# A nanobody against a cyanobacterial RelE/StbE family toxin

A lone phenylalanine, on a strand beside helices rich in charged residues, is the only aromatic side chain at this site. The target is an addiction module toxin of the RelE/StbE family from Cyanophyceae, possibly just one domain of it, and the binder is a 122-residue nanobody. Every structure and outcome here comes from prediction, and none from an assay.

Target: MSYQIEFSRRAEKNLKRLSRQDQKRISDKIDTLAQEPRPSGVEKLQGRGEDAYRIRVGMYRVLYEIRDRELVILGVAEKVHWLVK

Starting nanobody: QVQLQESGGGLVQAGGSLRLSCAASGNISGILSMGWYRQAPGKEREFVASISRVVGEDYADSVKGRFTISRDNAKNTVYLQMNSLKPEDTAVYYCAVSRFARLTSPSQADYWGQGTQVTVSS

In silico complex, binder last:
Amino acid sequence: MSYQIEFSRRAEKNLKRLSRQDQKRISDKIDTLAQEPRPSGVEKLQGRGEDAYRIRVGMYRVLYEIRDRELVILGVAEKVHWLVK
Amino acid sequence: QVQLQESGGGLVQAGGSLRLSCAASGNISGILSMGWYRQAPGKEREFVASISRVVGEDYADSVKGRFTISRDNAKNTVYLQMNSLKPEDTAVYYCAVSRFARLTSPSQADYWGQGTQVTVSS
Repeated sequence: MSYQIEFSRRAEKNLKRLSRQDQKRISDKIDTLAQEPRPSGVEKLQGRGEDAYRIRVGMYRVLYEIRDRELVILGVAEKVHWLVK
Repeated sequence: QVQLQESGGGLVQAGGSLRLSCAASGNISGILSMGWYRQAPGKEREFVASISRVVGEDYADSVKGRFTISRDNAKNTVYLQMNSLKPEDTAVYYCAVSRFARLTSPSQADYWGQGTQVTVSS
């Protein structure tokens, strides 16, 4: 089974601010989620009742949600932006 | 599903230029990336260039500085401007589109065009 990857406007803006090398590395990891949406080491986010997750890619974290047959990338940020939560 | 229409191939002298076009139509809402591959007789299909909605452009080392990929989002059309052509660029050029954010492997392509012949004479 394969999910359709979608990007929120916020996620697209987050990626465009990164170096080209980081954009490519993060996008390659995101593309793997289409076939393995809950990879080993994924972090399920609590307290929202949503099917939401966070994965690590180097110093970055990728926030996404699984909706039916879609996987929606909600944001990409450095680790420090997620430590407060 | 998705239909791909390639154009712009032909015969050109070494050092010349060609511009390939590929128009996508049909159910294209899930397509994140578009690109070009090529296959010479007796060789495997190889990556040439791709352009992604989220990560921009990628090029094979053999074409960097000579080829430029671009996209017209309003027309859902990708272009490959090929300059300084060499006989080793001779191949059938295939347009490809993908649901993935990066298109650099043939296995990531969801739809392929029929191909357009580019022949570079010395």

Numbering runs sequentially along each chain, without an antibody scheme. Substitutions are always in the nanobody, and each round is made on, and compared with, the running best.

Round 1. Honestly, Val54→Leu looks like a big step backward in predicted binding. The CDR2 valine packs against target Phe7 and Glu12, whereas the leucine variant cannot be placed reliably. The contacts don't explain why such a modest change costs so much here.

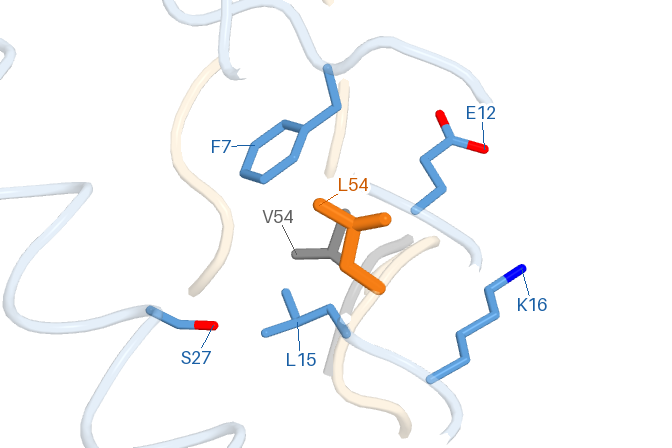
Val54→Leu near target Phe7, Glu12 and Leu15, with the old side chain gray, the new one orange and target residues blue. Throughout, dashed lines are the polar contacts of just the one model drawn; a bond that most other predictions lack is treated as absent in the text.

Round 2. Model output for Gly30→Pro with Val55→Leu: impaired binding. Gly30 in CDR1 grazes target Gln4, and Val55 in CDR2 rests against target Gln23. No trustworthy complex emerges. Proline may constrain the loop, or leucine may fit poorly, but the two cannot be separated.

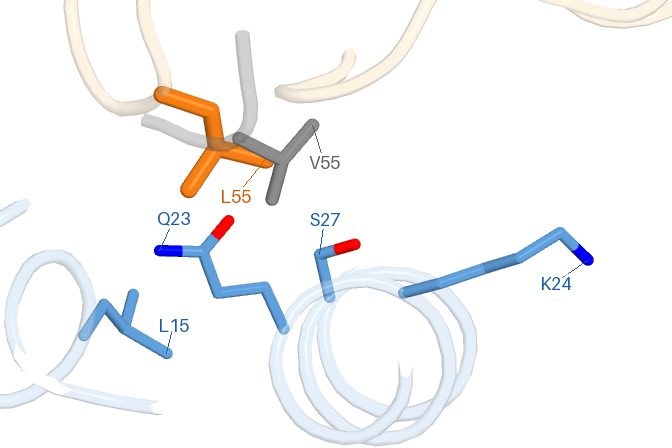
Val55→Leu near target Leu15, Gln23, Lys24 and Ser27.

Round 3. The short version for Arg102→Gly: likely much worse binding. This CDR3 arginine lies along target Lys24, Ser27 and Asp28, forming a salt bridge with Asp28 despite the lysine's nearby positive charge, while its backbone hydrogen-bonds to target Asp31. With glycine the pose becomes uncertain, presumably because both the packing and the charge pairing are removed.

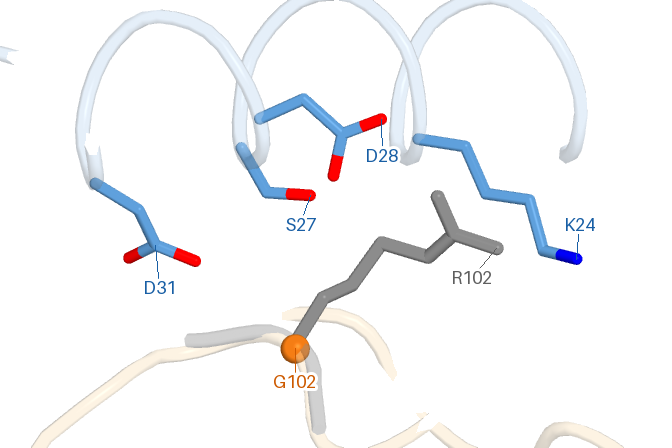
Arg102→Gly near target Lys24, Ser27, Asp28 and Asp31.

Round 4. Here's my read on Glu57→Phe with Asp58→Ser: probably a large loss in predicted affinity. In CDR2, Glu57 only brushes target Arg20 and Lys24, while Asp58 packs against Lys24 and forms a salt bridge with it. The variant has no convincing pose. Removing two acids opposite a basic patch is a plausible cause, though neither is tested alone.

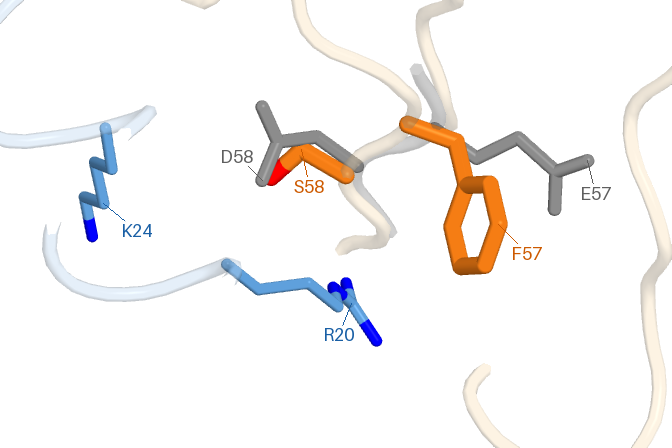
Glu57→Phe and Asp58→Ser near target Arg20 and Lys24.

Round 5. Phe100→His looks like a major setback in the model. The CDR3 phenylalanine leans on target Asp31, and with histidine the nanobody finds no dependable placement. The more polar ring may be a poorer packing surface.

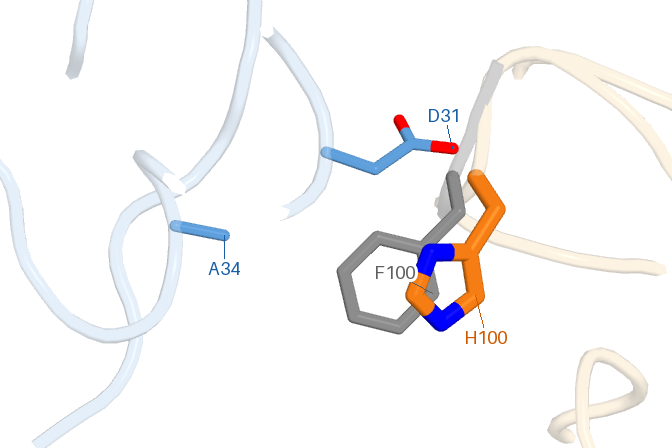
Phe100→His near target Asp31 and Ala34.

Round 6. For Ala101→Ile, the model predicts greatly improved binding. The CDR3 alanine touches target Phe7 and hydrogen-bonds through its backbone to target Asp31. Isoleucine keeps both contacts and adds packing against target Ser27, Ile30 and Asp31, apparently filling a partly hydrophobic space between strand and helix. Elsewhere, binder Val55 gains target Leu15 and binder Phe100 gains target Gln35, while binder Leu32 loses Phe7. This becomes the running best.

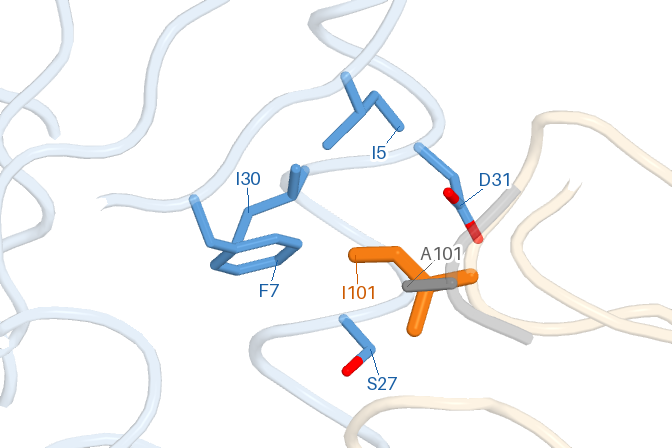
Ala101→Ile among target Ile5, Phe7, Ser27, Ile30 and Asp31.

Round 7. In short, Arg102→Glu is expected to bind much worse. The arginine's salt bridge to target Asp28 is no longer possible, and no credible pose remains. Glutamate might seem to suit target Lys24, but the nearby Asp28 and Asp31 probably make an acid unwelcome.

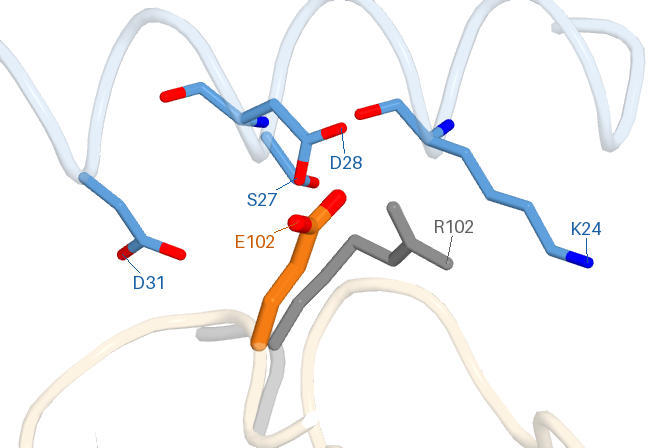
Arg102→Glu, laid onto the earlier design's pose, near target Lys24, Ser27, Asp28 and Asp31.

Round 8. My read on Ile101→His is a steep drop in predicted affinity. Isoleucine nestles among target Phe7, Ser27, Ile30 and Asp31, whereas the histidine variant cannot be docked with confidence. The space seems to need aliphatic bulk, which a flat, polar ring does not supply.

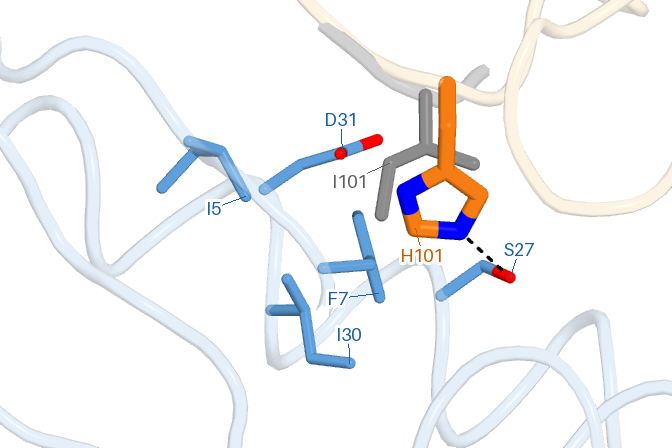
Ile101→His among target Ile5, Phe7, Ser27, Ile30 and Asp31.

Round 9. Gly30→Leu with Arg102→His looks like a step backward in computed binding. In the running best, Gly30 makes a backbone hydrogen bond to target Gln4, which leucine trades for packing. His102 keeps the arginine's packing and backbone bond and relieves the like-charge approach to target Lys24, but offers target Asp28 only a hydrogen bond. Losing the salt bridge may matter, although either substitution could be responsible.

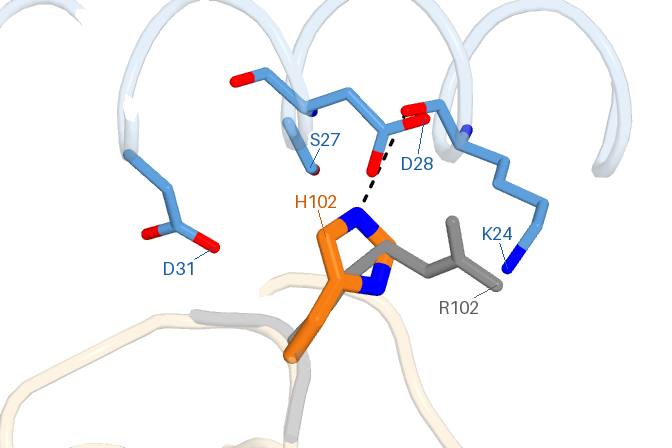
Arg102→His near target Lys24, Ser27, Asp28 and Asp31.

Round 10. Model output for Phe100→His with Arg102→His: severely impaired binding. His100 still touches target Asp31 but loses Gln35. His102 hydrogen-bonds to target Asp28, without the arginine's salt bridge, its packing on that residue or its backbone bond to Asp31. Binder Asp58 also loses its salt bridge to target Lys24. The damage fits round 5, though this pair cannot apportion it.

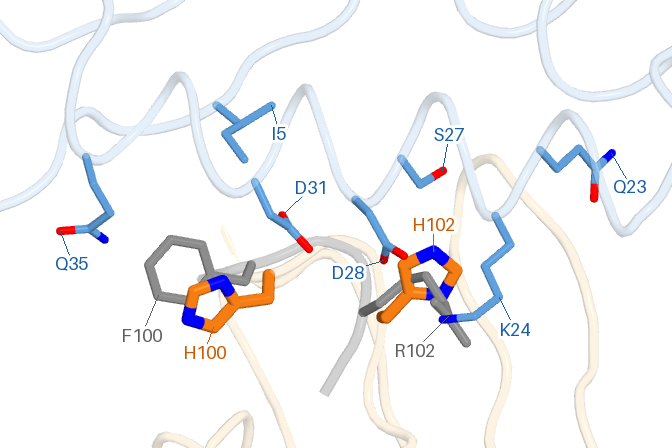
Phe100→His and Arg102→His near target Lys24, Ser27, Asp28, Asp31 and Gln35.

Round 11. The short version for Leu32→Ile with Phe100→Tyr: likely no change in binding. In CDR1, isoleucine packs against target Ile5 just as leucine does. Tyrosine stays on target Asp31 and swaps packing against Gln35 for a hydrogen bond, while binder Asp58 gains a salt bridge to target Arg20. These extra polar contacts bring no evident net benefit, and neither substitution is kept.

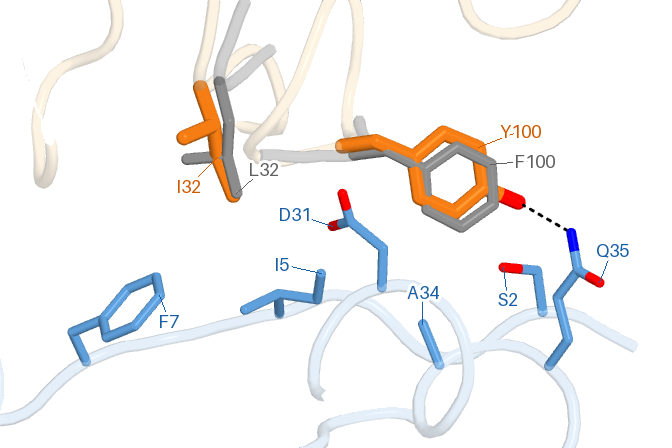
Leu32→Ile and Phe100→Tyr near target Ile5, Phe7, Asp31 and Gln35.

Round 12. I read Gly30→Leu with Leu32→Arg as a large loss in predicted affinity. Leu30 again replaces the hydrogen bond to target Gln4 with packing. Arg32 gives up packing on target Ile5 for a hydrogen bond to its backbone and a salt bridge with target Glu6. In CDR2, Val55 gains a backbone bond to target Arg20 but loses target Leu15, and Val54 loses target Glu12. Taken together, the new polar contacts seem a poor exchange for the packing.

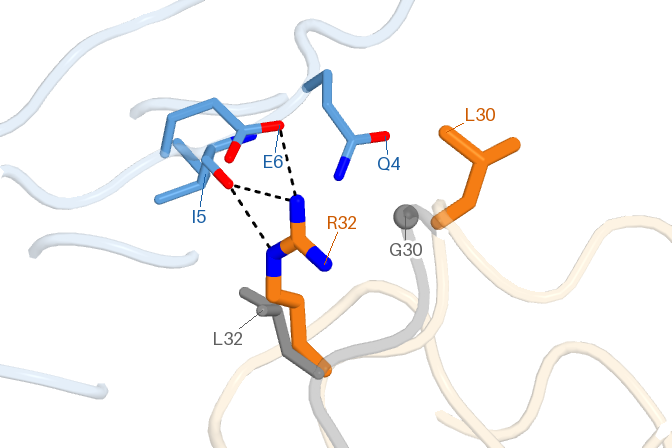
Gly30→Leu and Leu32→Arg near target Gln4, Ile5 and Glu6.

Round 13. Val54→Leu with Phe100→Leu looks like an improvement in predicted binding. Leu54 retains target Phe7 and Glu12 but drops Leu15, which valine reaches in the running best. Leu100 retains target Asp31 but drops Gln35. These thinner contacts don't explain the gain. Val54→Leu fared badly alone in round 1, so its effect may depend on Ile101 or Leu100, or Leu100 may outweigh it. Both substitutions enter the running best.

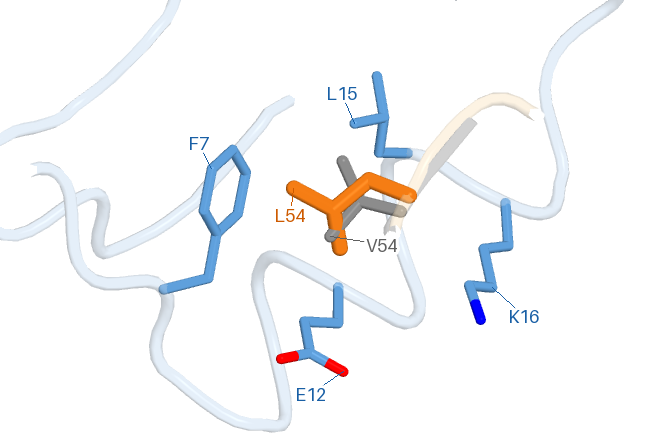
Val54→Leu near target Phe7, Glu12, Leu15 and Lys16.

Round 14. For Gly30→Ser, the model predicts essentially unaltered binding. Serine packs against target Gln4 in place of glycine's backbone hydrogen bond, suggesting that this bond is dispensable. The running best keeps glycine.

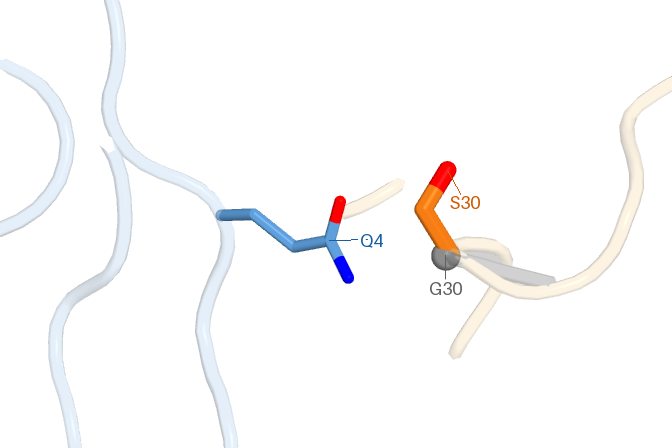
Gly30→Ser beside target Gln4.

Round 15. In brief, Leu32→Lys with Leu54→Trp is likely to bind far worse. Lys32 still packs against target Ile5, and Trp54 against target Phe7 and Glu12, so the contacts alone offer no explanation. A charge beside Ile5 would echo round 12, and tryptophan may be too bulky, but both are guesses.

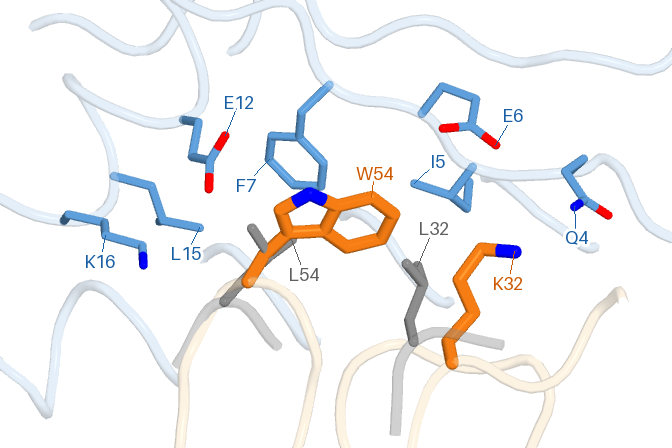
Leu32→Lys and Leu54→Trp near target Ile5, Phe7, Glu12 and Leu15.

Round 16. Here's my read on Gly56→Asp with Leu100→Trp: probably a heavy loss in modelled affinity. Gly56 in CDR2 just skims target Arg20, whereas aspartate pairs with target Lys16 and sits close to the like-charged Glu12. The pose shifts, and Trp100 lands on target Arg20 and Gln23, away from Asp31. Binder Ile101 loses its packing on Asp31, Arg102 its backbone bond there, and Asp58 its salt bridge to target Lys24. Either substitution could drive the rearrangement.

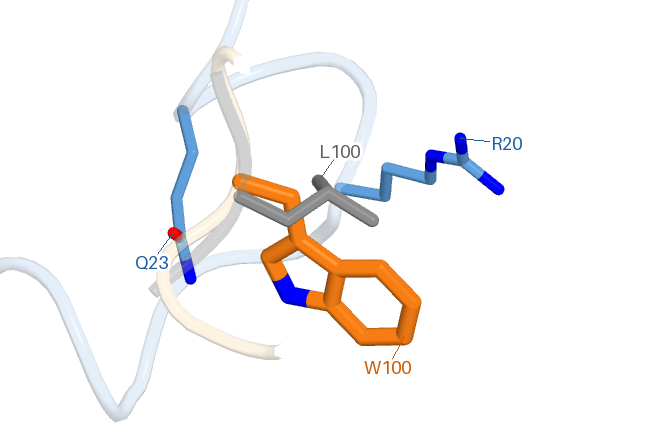
Leu100→Trp near target Arg20 and Gln23, with the old binder laid onto the new pose.

The best design overall comes from round 13 and carries Val54→Leu, Phe100→Leu and Ala101→Ile. It is predicted to bind far better than the starting nanobody, with a confidently modelled interface.

Final nanobody: QVQLQESGGGLVQAGGSLRLSCAASGNISGILSMGWYRQAPGKEREFVASISRLVGEDYADSVKGRFTISRDNAKNTVYLQMNSLKPEDTAVYYCAVSRLIRLTSPSQADYWGQGTQVTVSS

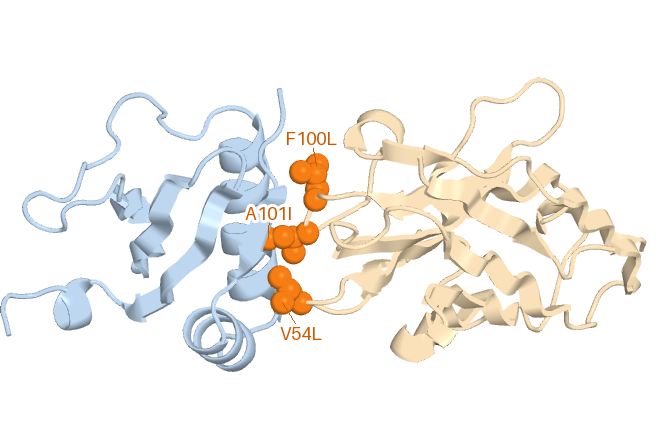
The whole final complex, with the target pale blue, the binder pale orange and side chains that differ from the start as orange spheres.

For this target, the predictions favor an aliphatic center with charge pairs around it. The clearest preferences are in CDR3: isoleucine at binder position 101, against target Phe7, Ser27, Ile30 and Asp31, and arginine at 102, paired with target Asp28. Both also bond to Asp31 through their backbones. Binder position 100 accepts leucine, phenylalanine or tyrosine against that same aspartate.

In CDR1, the favored designs have leucine or isoleucine at 32, on target Ile5, and glycine or serine at 30. In CDR2, they keep a modest aliphatic residue at 54, on target Phe7, with leucine succeeding only alongside Leu100 and Ile101. They also retain binder Val55 against target Leu15 and Gln23, binder Arg53 paired with target Glu12, and binder Glu57 and Asp58 facing target Arg20 and Lys24, though none of these is tested alone.

The predictions argue against histidine at binder positions 100 and 101, and against glycine or glutamate at 102. Judging only from paired substitutions, they also discourage histidine at 102, proline or leucine at 30, a positive charge at 32, aspartate at 56 and tryptophan at 54 or 100.